# Mutating a nanobody against a putative gamma-glutamylcyclotransferase

The target was a putative gamma-glutamylcyclotransferase from Actinomycetes.

Target sequence: MDALAGDDRPPGPADPAGATRCEPDGLFVYGTLRFPEVLQALLGRVPELEPARAVGWRVKALPGVVYPGLVADPGGVADGLLMTGLSEAERRLLDAYEGESYEPRRMALDDGRRAWTYVWKGRTEPDDWNPARFAERDLPAYLDQWRP

Starting nanobody, numbered sequentially: EVQLVESGGRLVRTGGSLRLSCAASGYTSDYYIMGWFRQAPGKEREVVAAILNIGDITWYADSVKGRFTISRDNAKNTVYLQMNSLKPEDTAVYYCARGEGGFKMARNPGIYQYWGQGTQVTVSS

All structures and binding outcomes here were computed predictions, not experimental measurements.

## Gly55→Glu + Ile57→Thr

The first candidate, Gly55→Glu + Ile57→Thr in CDR2, was predicted to bind far more weakly than the starting design. Gly55 had grazed target Leu93, while Ile57 had rested against target Leu42, Leu93 and Trp146. No reliable complex emerged, perhaps because polar side chains suited this greasy patch poorly.

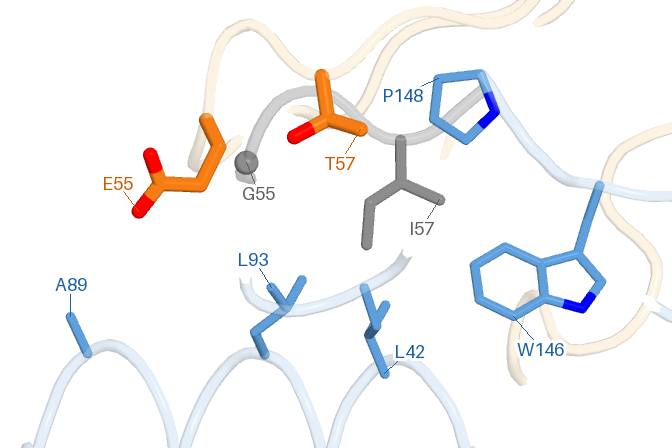
Gly55→Glu + Ile57→Thr, with old side chains gray, new ones orange, and target residues including Leu42, Leu93 and Trp146 blue. These views use one predicted model apiece and draw its polar contacts as dashes; some don't hold up in repeat predictions, and the text doesn't count them.

## Tyr31→Leu + Gly102→His

With Tyr31→Leu in CDR1 and Gly102→His in CDR3, predicted affinity fell steeply. Tyr31 had covered the target's helical Asp95 and Ala96, and Gly102 had skimmed target residues 96–100. The nanobody could no longer be placed convincingly, and either mutation could have been responsible.

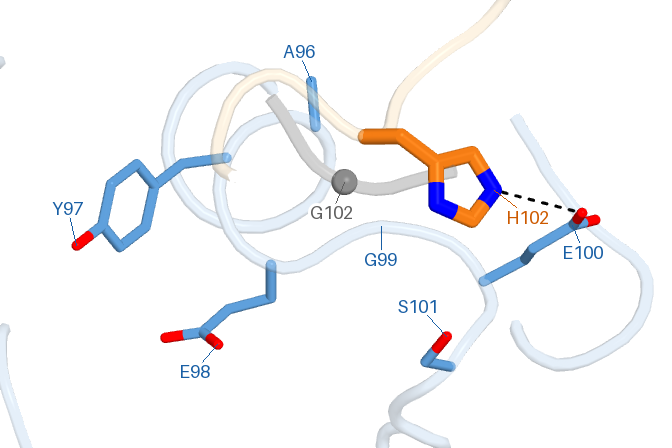
Gly102→His beside target Ala96 through Ser101.

## Tyr31→Ala + Leu52→Phe

Tyr31→Ala + Leu52→Phe was predicted to be harmful. Alanine lost target Asp95 and scarcely reached target Ala96, whereas phenylalanine in CDR2 kept leucine's contact with Ala96. Binder Phe103 gained packing against target Tyr97. Losing the tyrosine ring was a plausible cost, though not an isolated one.

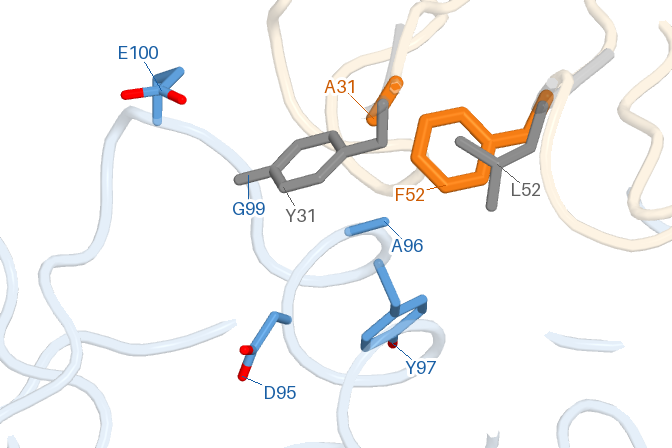
Tyr31→Ala + Leu52→Phe near target Asp95, Ala96 and Tyr97.

## Gly102→Leu

Gly102→Leu alone made the modelled interaction much weaker, leaving no dependable binding geometry. Glycine had lain along target residues 96–100, where the helix gave way to a loop. Probably a bulky side chain did not fit there, or CDR3 needed glycine's backbone freedom.

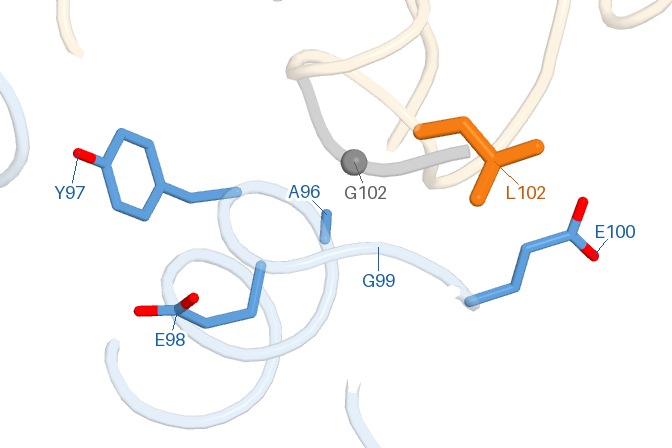
Gly102→Leu alongside target Ala96 through Glu100.

## Gly55→Val + Thr58→Tyr

The candidate carrying Gly55→Val + Thr58→Tyr was expected to be a much weaker binder. Gly55 had only brushed target Leu93, and Thr58 target Gln145 and Trp146. Added bulk may have distorted CDR2, but there was no trustworthy complex to inspect.

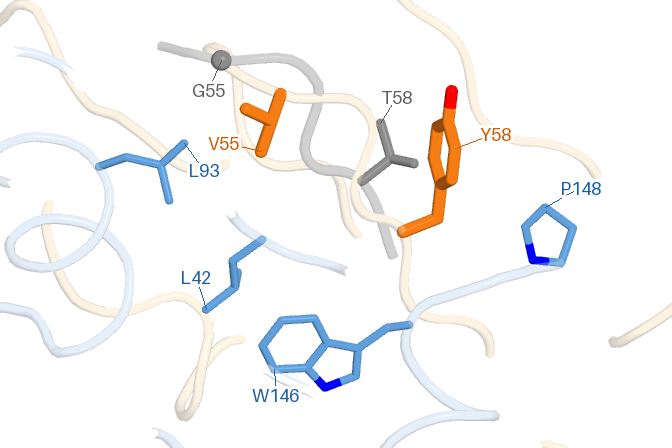
Gly55→Val + Thr58→Tyr with target Leu42, Leu93, Trp146 and Pro148.

## Ile54→Val

Predicted affinity fell with Ile54→Val in CDR2. Isoleucine had nestled against Arg92, Leu93 and Ala96 on the target helix, but valine held no lasting contact. One extra carbon apparently supplied the necessary reach.

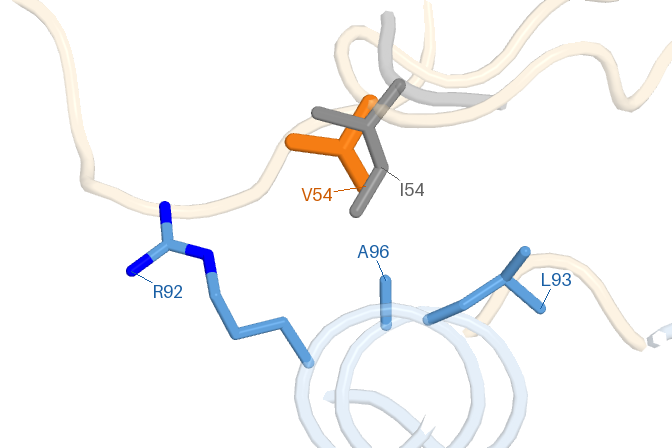
Ile54→Val facing target Arg92, Leu93 and Ala96.

## Ile57→Val

Ile57→Val was predicted to be harmless but no improvement, so the starting design remained the current lead. Valine kept target Leu42 while giving up target Leu93 and Trp146, suggesting that those two contacts mattered little at this position.

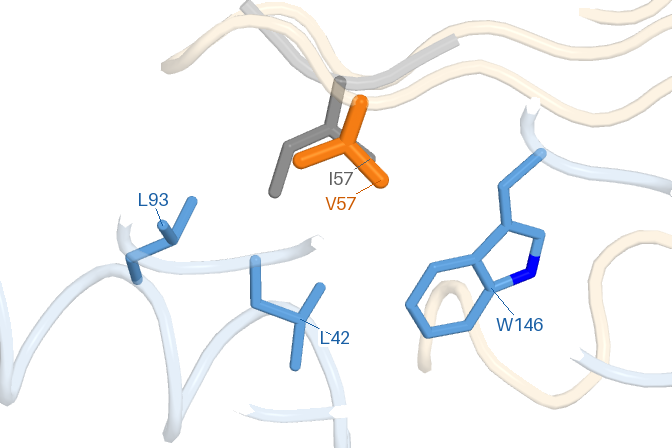
Ile57→Val with target Leu42, Leu93 and Trp146.

## Ile57→Pro + Glu100→Asp

Ile57→Pro + Glu100→Asp was predicted to bind more tightly and became the current lead. Proline sat against target Leu42 and Leu93 and may have stiffened CDR2. In CDR3, binder Glu100 had lain close to the target's own Glu100; the shorter aspartate hardly reached it, plausibly easing repulsion.

Elsewhere, binder Asp62 replaced Trp59 as a hydrogen-bond partner of target Gln145, binder Lys65 bonded to the backbone of target Arg147, and binder Phe103 settled against target Tyr97. Neither mutation could be credited alone.

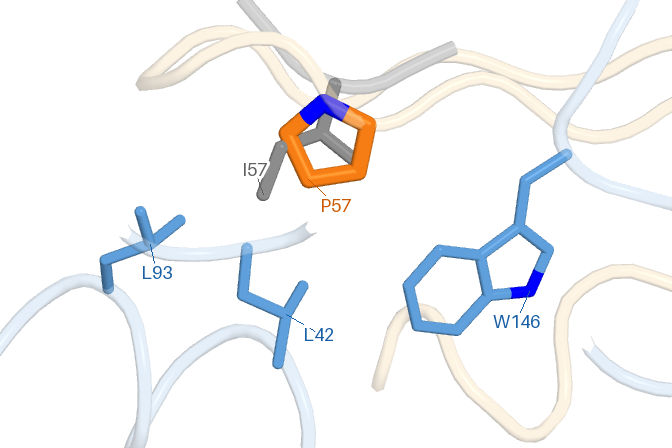
Ile57→Pro with target Leu42, Leu93 and Trp146.

## Leu52→Val

Leu52→Val was predicted to be very harmful to the current lead. Leucine had leaned on target Ala96, which valine seemed too short to reach. Binder Phe103 picked up target Leu93 and Ala96, while binder Tyr31 traded its hold on target Asp95 for Arg92.

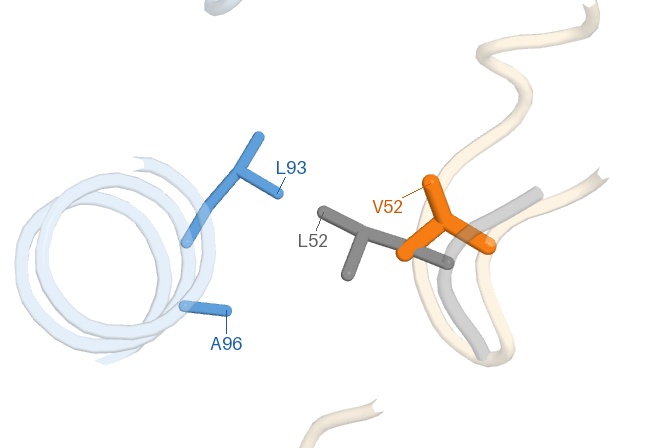
Leu52→Val opposite target Leu93 and Ala96.

## Gly101→Tyr + Lys104→Asn

The modelled interaction became far weaker with Gly101→Tyr + Lys104→Asn in CDR3. Gly101 had touched the target only lightly. Lys104, however, had lain among target Tyr67, Tyr97 and Tyr102, forming a salt bridge to Glu98 and hydrogen bonds to Tyr102 and the Tyr97 backbone. Short, neutral asparagine was unlikely to replace all that, although no credible complex remained to show it.

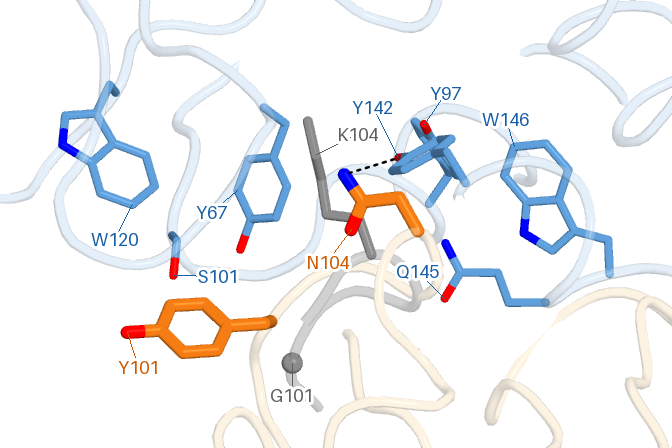
Gly101→Tyr + Lys104→Asn with target residues including Tyr67, Tyr97 and Trp146.

## Asp100→Tyr + Lys104→His

Asp100→Tyr + Lys104→His was expected to give a weaker binder. Tyrosine gained packing and a backbone hydrogen bond with target Glu100. Histidine stayed among the target tyrosines and added Tyr142, but lost lysine's salt bridge and hydrogen bonds. Binder Phe103 also lost its backbone bond to target Ala96. The new packing apparently could not offset these polar losses.

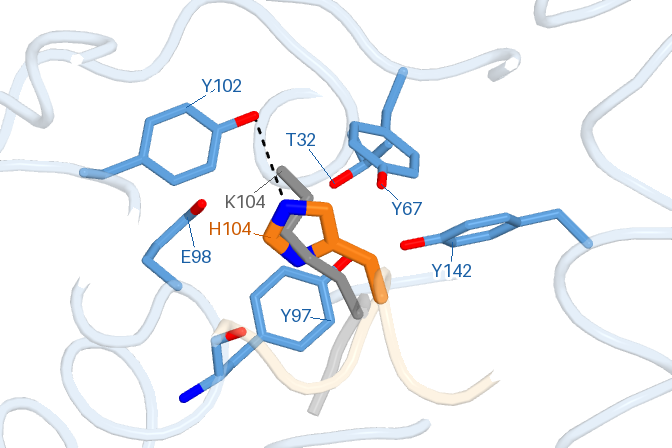
Lys104→His among target Tyr67, Tyr97, Glu98, Tyr102 and Tyr142.

## Gly102→Val + Lys104→Leu

Predicted affinity dropped sharply with Gly102→Val + Lys104→Leu, and no well-defined complex formed. Valine added bulk where leucine had already fared badly, and Leu104 had no charge to offer target Glu98. Either might have sufficed.

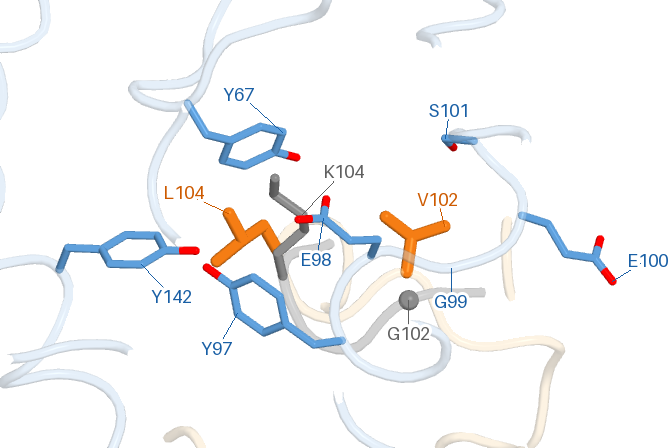
Gly102→Val + Lys104→Leu laid onto the earlier design's pose, near target Tyr67, Tyr97 and Glu98.

## Ile54→Val with Pro57 and Asp100 in place

Ile54→Val, now made in the current lead, was predicted to bind much more weakly. Isoleucine had pressed against target Leu93 and Ala96; valine merely grazed Leu93. Binder Asp30, Tyr31 and Thr58 lost hydrogen bonds, while binder Trp59 regained earlier contacts, suggesting a shift across the interface.

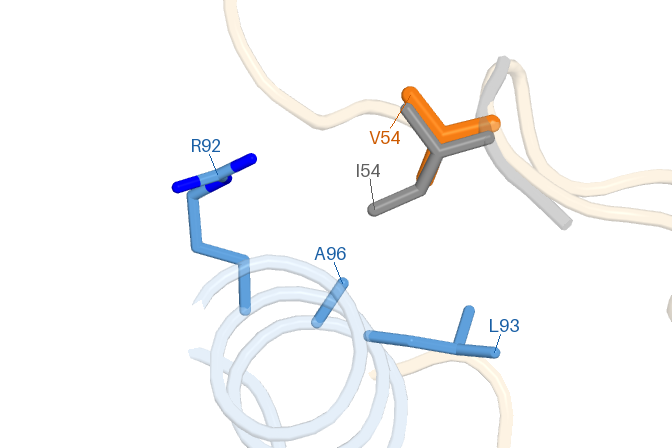
Ile54→Val beside target Arg92, Leu93 and Ala96.

## Trp59→Ser + Phe103→Arg

Trp59→Ser + Phe103→Arg greatly weakened the modelled interaction. In CDR2, Trp59 had covered target Gln145. In CDR3, Phe103 had met target Tyr97 and Trp146 while pairing its backbone with Ala96 and Tyr97. No reliable arrangement survived, possibly because both aromatic surfaces were gone.

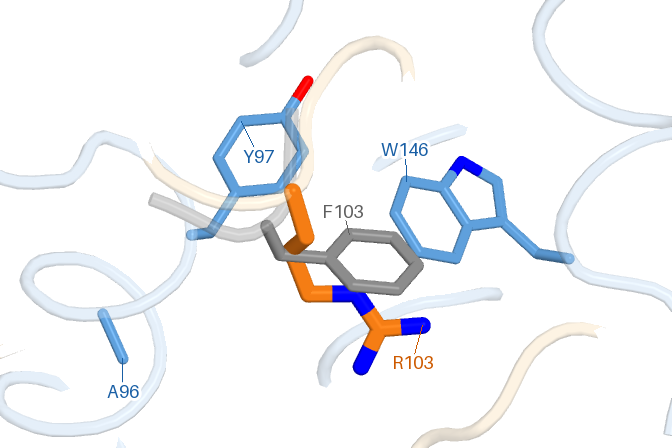
Phe103→Arg near target Ala96, Tyr97 and Trp146.

## Asn108→Asp

Asn108→Asp in CDR3 was predicted to be helpful and was carried forward in the current lead. Neither residue made steady contact with the target, so the contacts did not explain the gain.

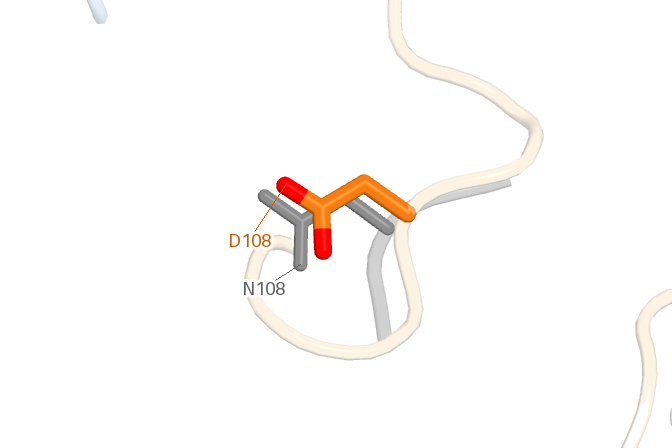
Asn108→Asp, with no target residue close enough to draw.

## Asp30→Arg + Tyr31→Arg

The CDR1 pair Asp30→Arg + Tyr31→Arg was expected to make a far weaker binder. Position 30 lost its slight touch on target Arg92. Arg31 still lay on target Asp95 and Ala96 but lacked tyrosine's hydrogen bond to the Asp95 backbone, and binder Ile54 left target Leu93. Added positive charge near Arg92 may have been unfavorable.

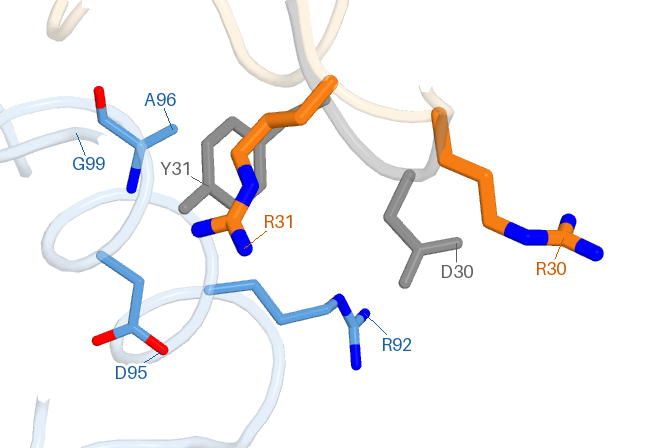
Asp30→Arg + Tyr31→Arg with target Arg92, Asp95 and Ala96.

## Met105→Gln + Pro109→Glu

With Met105→Gln + Pro109→Glu in CDR3, predicted affinity rose, and this candidate became the current lead. Methionine had packed against target Tyr67, Ser101 and Trp120; glutamine instead hydrogen-bonded to Ser101, a natural partner for an amide. Glu109, like the proline before it, made no lasting target contact, but could have contributed indirectly.

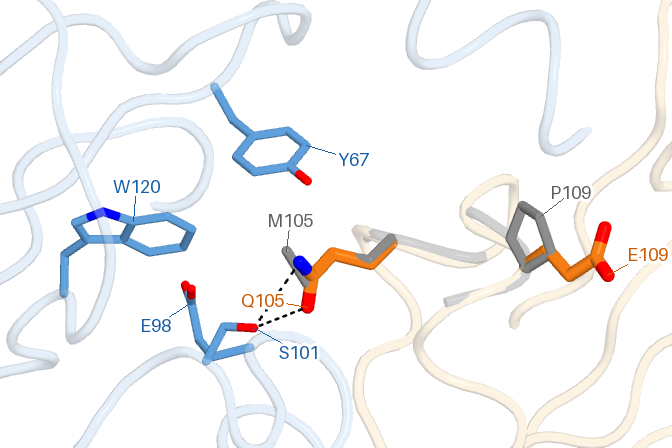
Met105→Gln + Pro109→Glu with target Tyr67, Glu98, Ser101 and Trp120.

## Leu52→Tyr

Leu52→Tyr was predicted to be strongly harmful. Tyrosine kept the contact with target Ala96 and added a hydrogen bond to its backbone, but binder Ile54 and Pro57 both lost target Leu93. The larger ring may have propped CDR2 away from the helix.

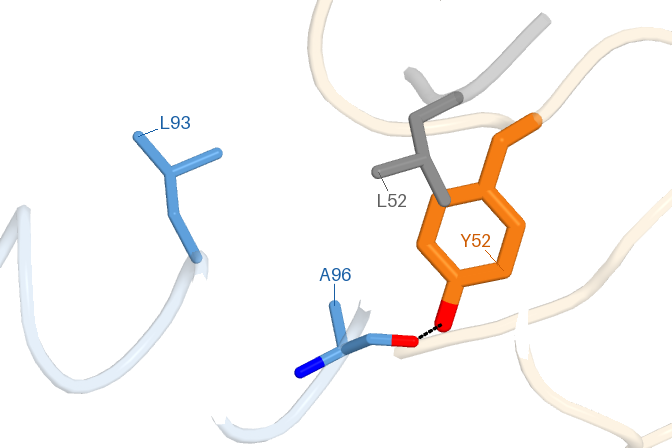
Leu52→Tyr beside target Leu93 and Ala96.

## What this target wants from a binder

The best design carried Ile57→Pro + Glu100→Asp + Met105→Gln + Asn108→Asp + Pro109→Glu. It was predicted to bind far more tightly than the starting nanobody, with a confidently modelled interface.

Final sequence: EVQLVESGGRLVRTGGSLRLSCAASGYTSDYYIMGWFRQAPGKEREVVAAILNIGDPTWYADSVKGRFTISRDNAKNTVYLQMNSLKPEDTAVYYCARGDGGFKQARDEGIYQYWGQGTQVTVSS

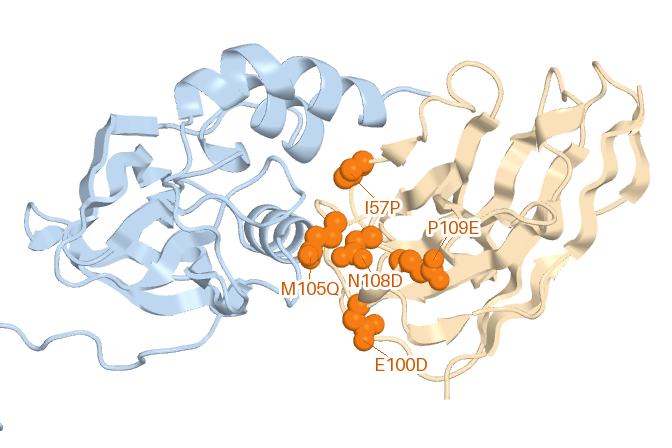
The final complex, with the target pale blue, the binder pale orange and the mutated side chains as orange spheres.

The predictions favored closely fitted hydrophobic side chains against target Leu93 and Ala96: leucine at binder position 52 and isoleucine at 54, flanked by Tyr31. Position 57, against target Leu42, accepted isoleucine, valine or proline. Binder Thr58, Trp59, Tyr60, Asp62 and Lys65 held the target's C-terminal residues 144–148 through packing and polar bonds, though none was mutated alone.

In CDR3, the predictions favored glycine at 102. Paired mutations also pointed to an aromatic at 103 and a long, positive lysine at 104 reaching target Glu98, with both backbones bonded to the end of the target helix. Asp108 helped without a steady contact, while the shorter Asp100, the hydrogen-bonding Gln105 and Glu109 were each favored only as part of a pair.

The changes to avoid, by these predictions, were shortening binder residues 52 or 54, putting an aromatic ring at 52, adding bulk at 102 and, less certainly, replacing Tyr31, Gly55 or Lys104.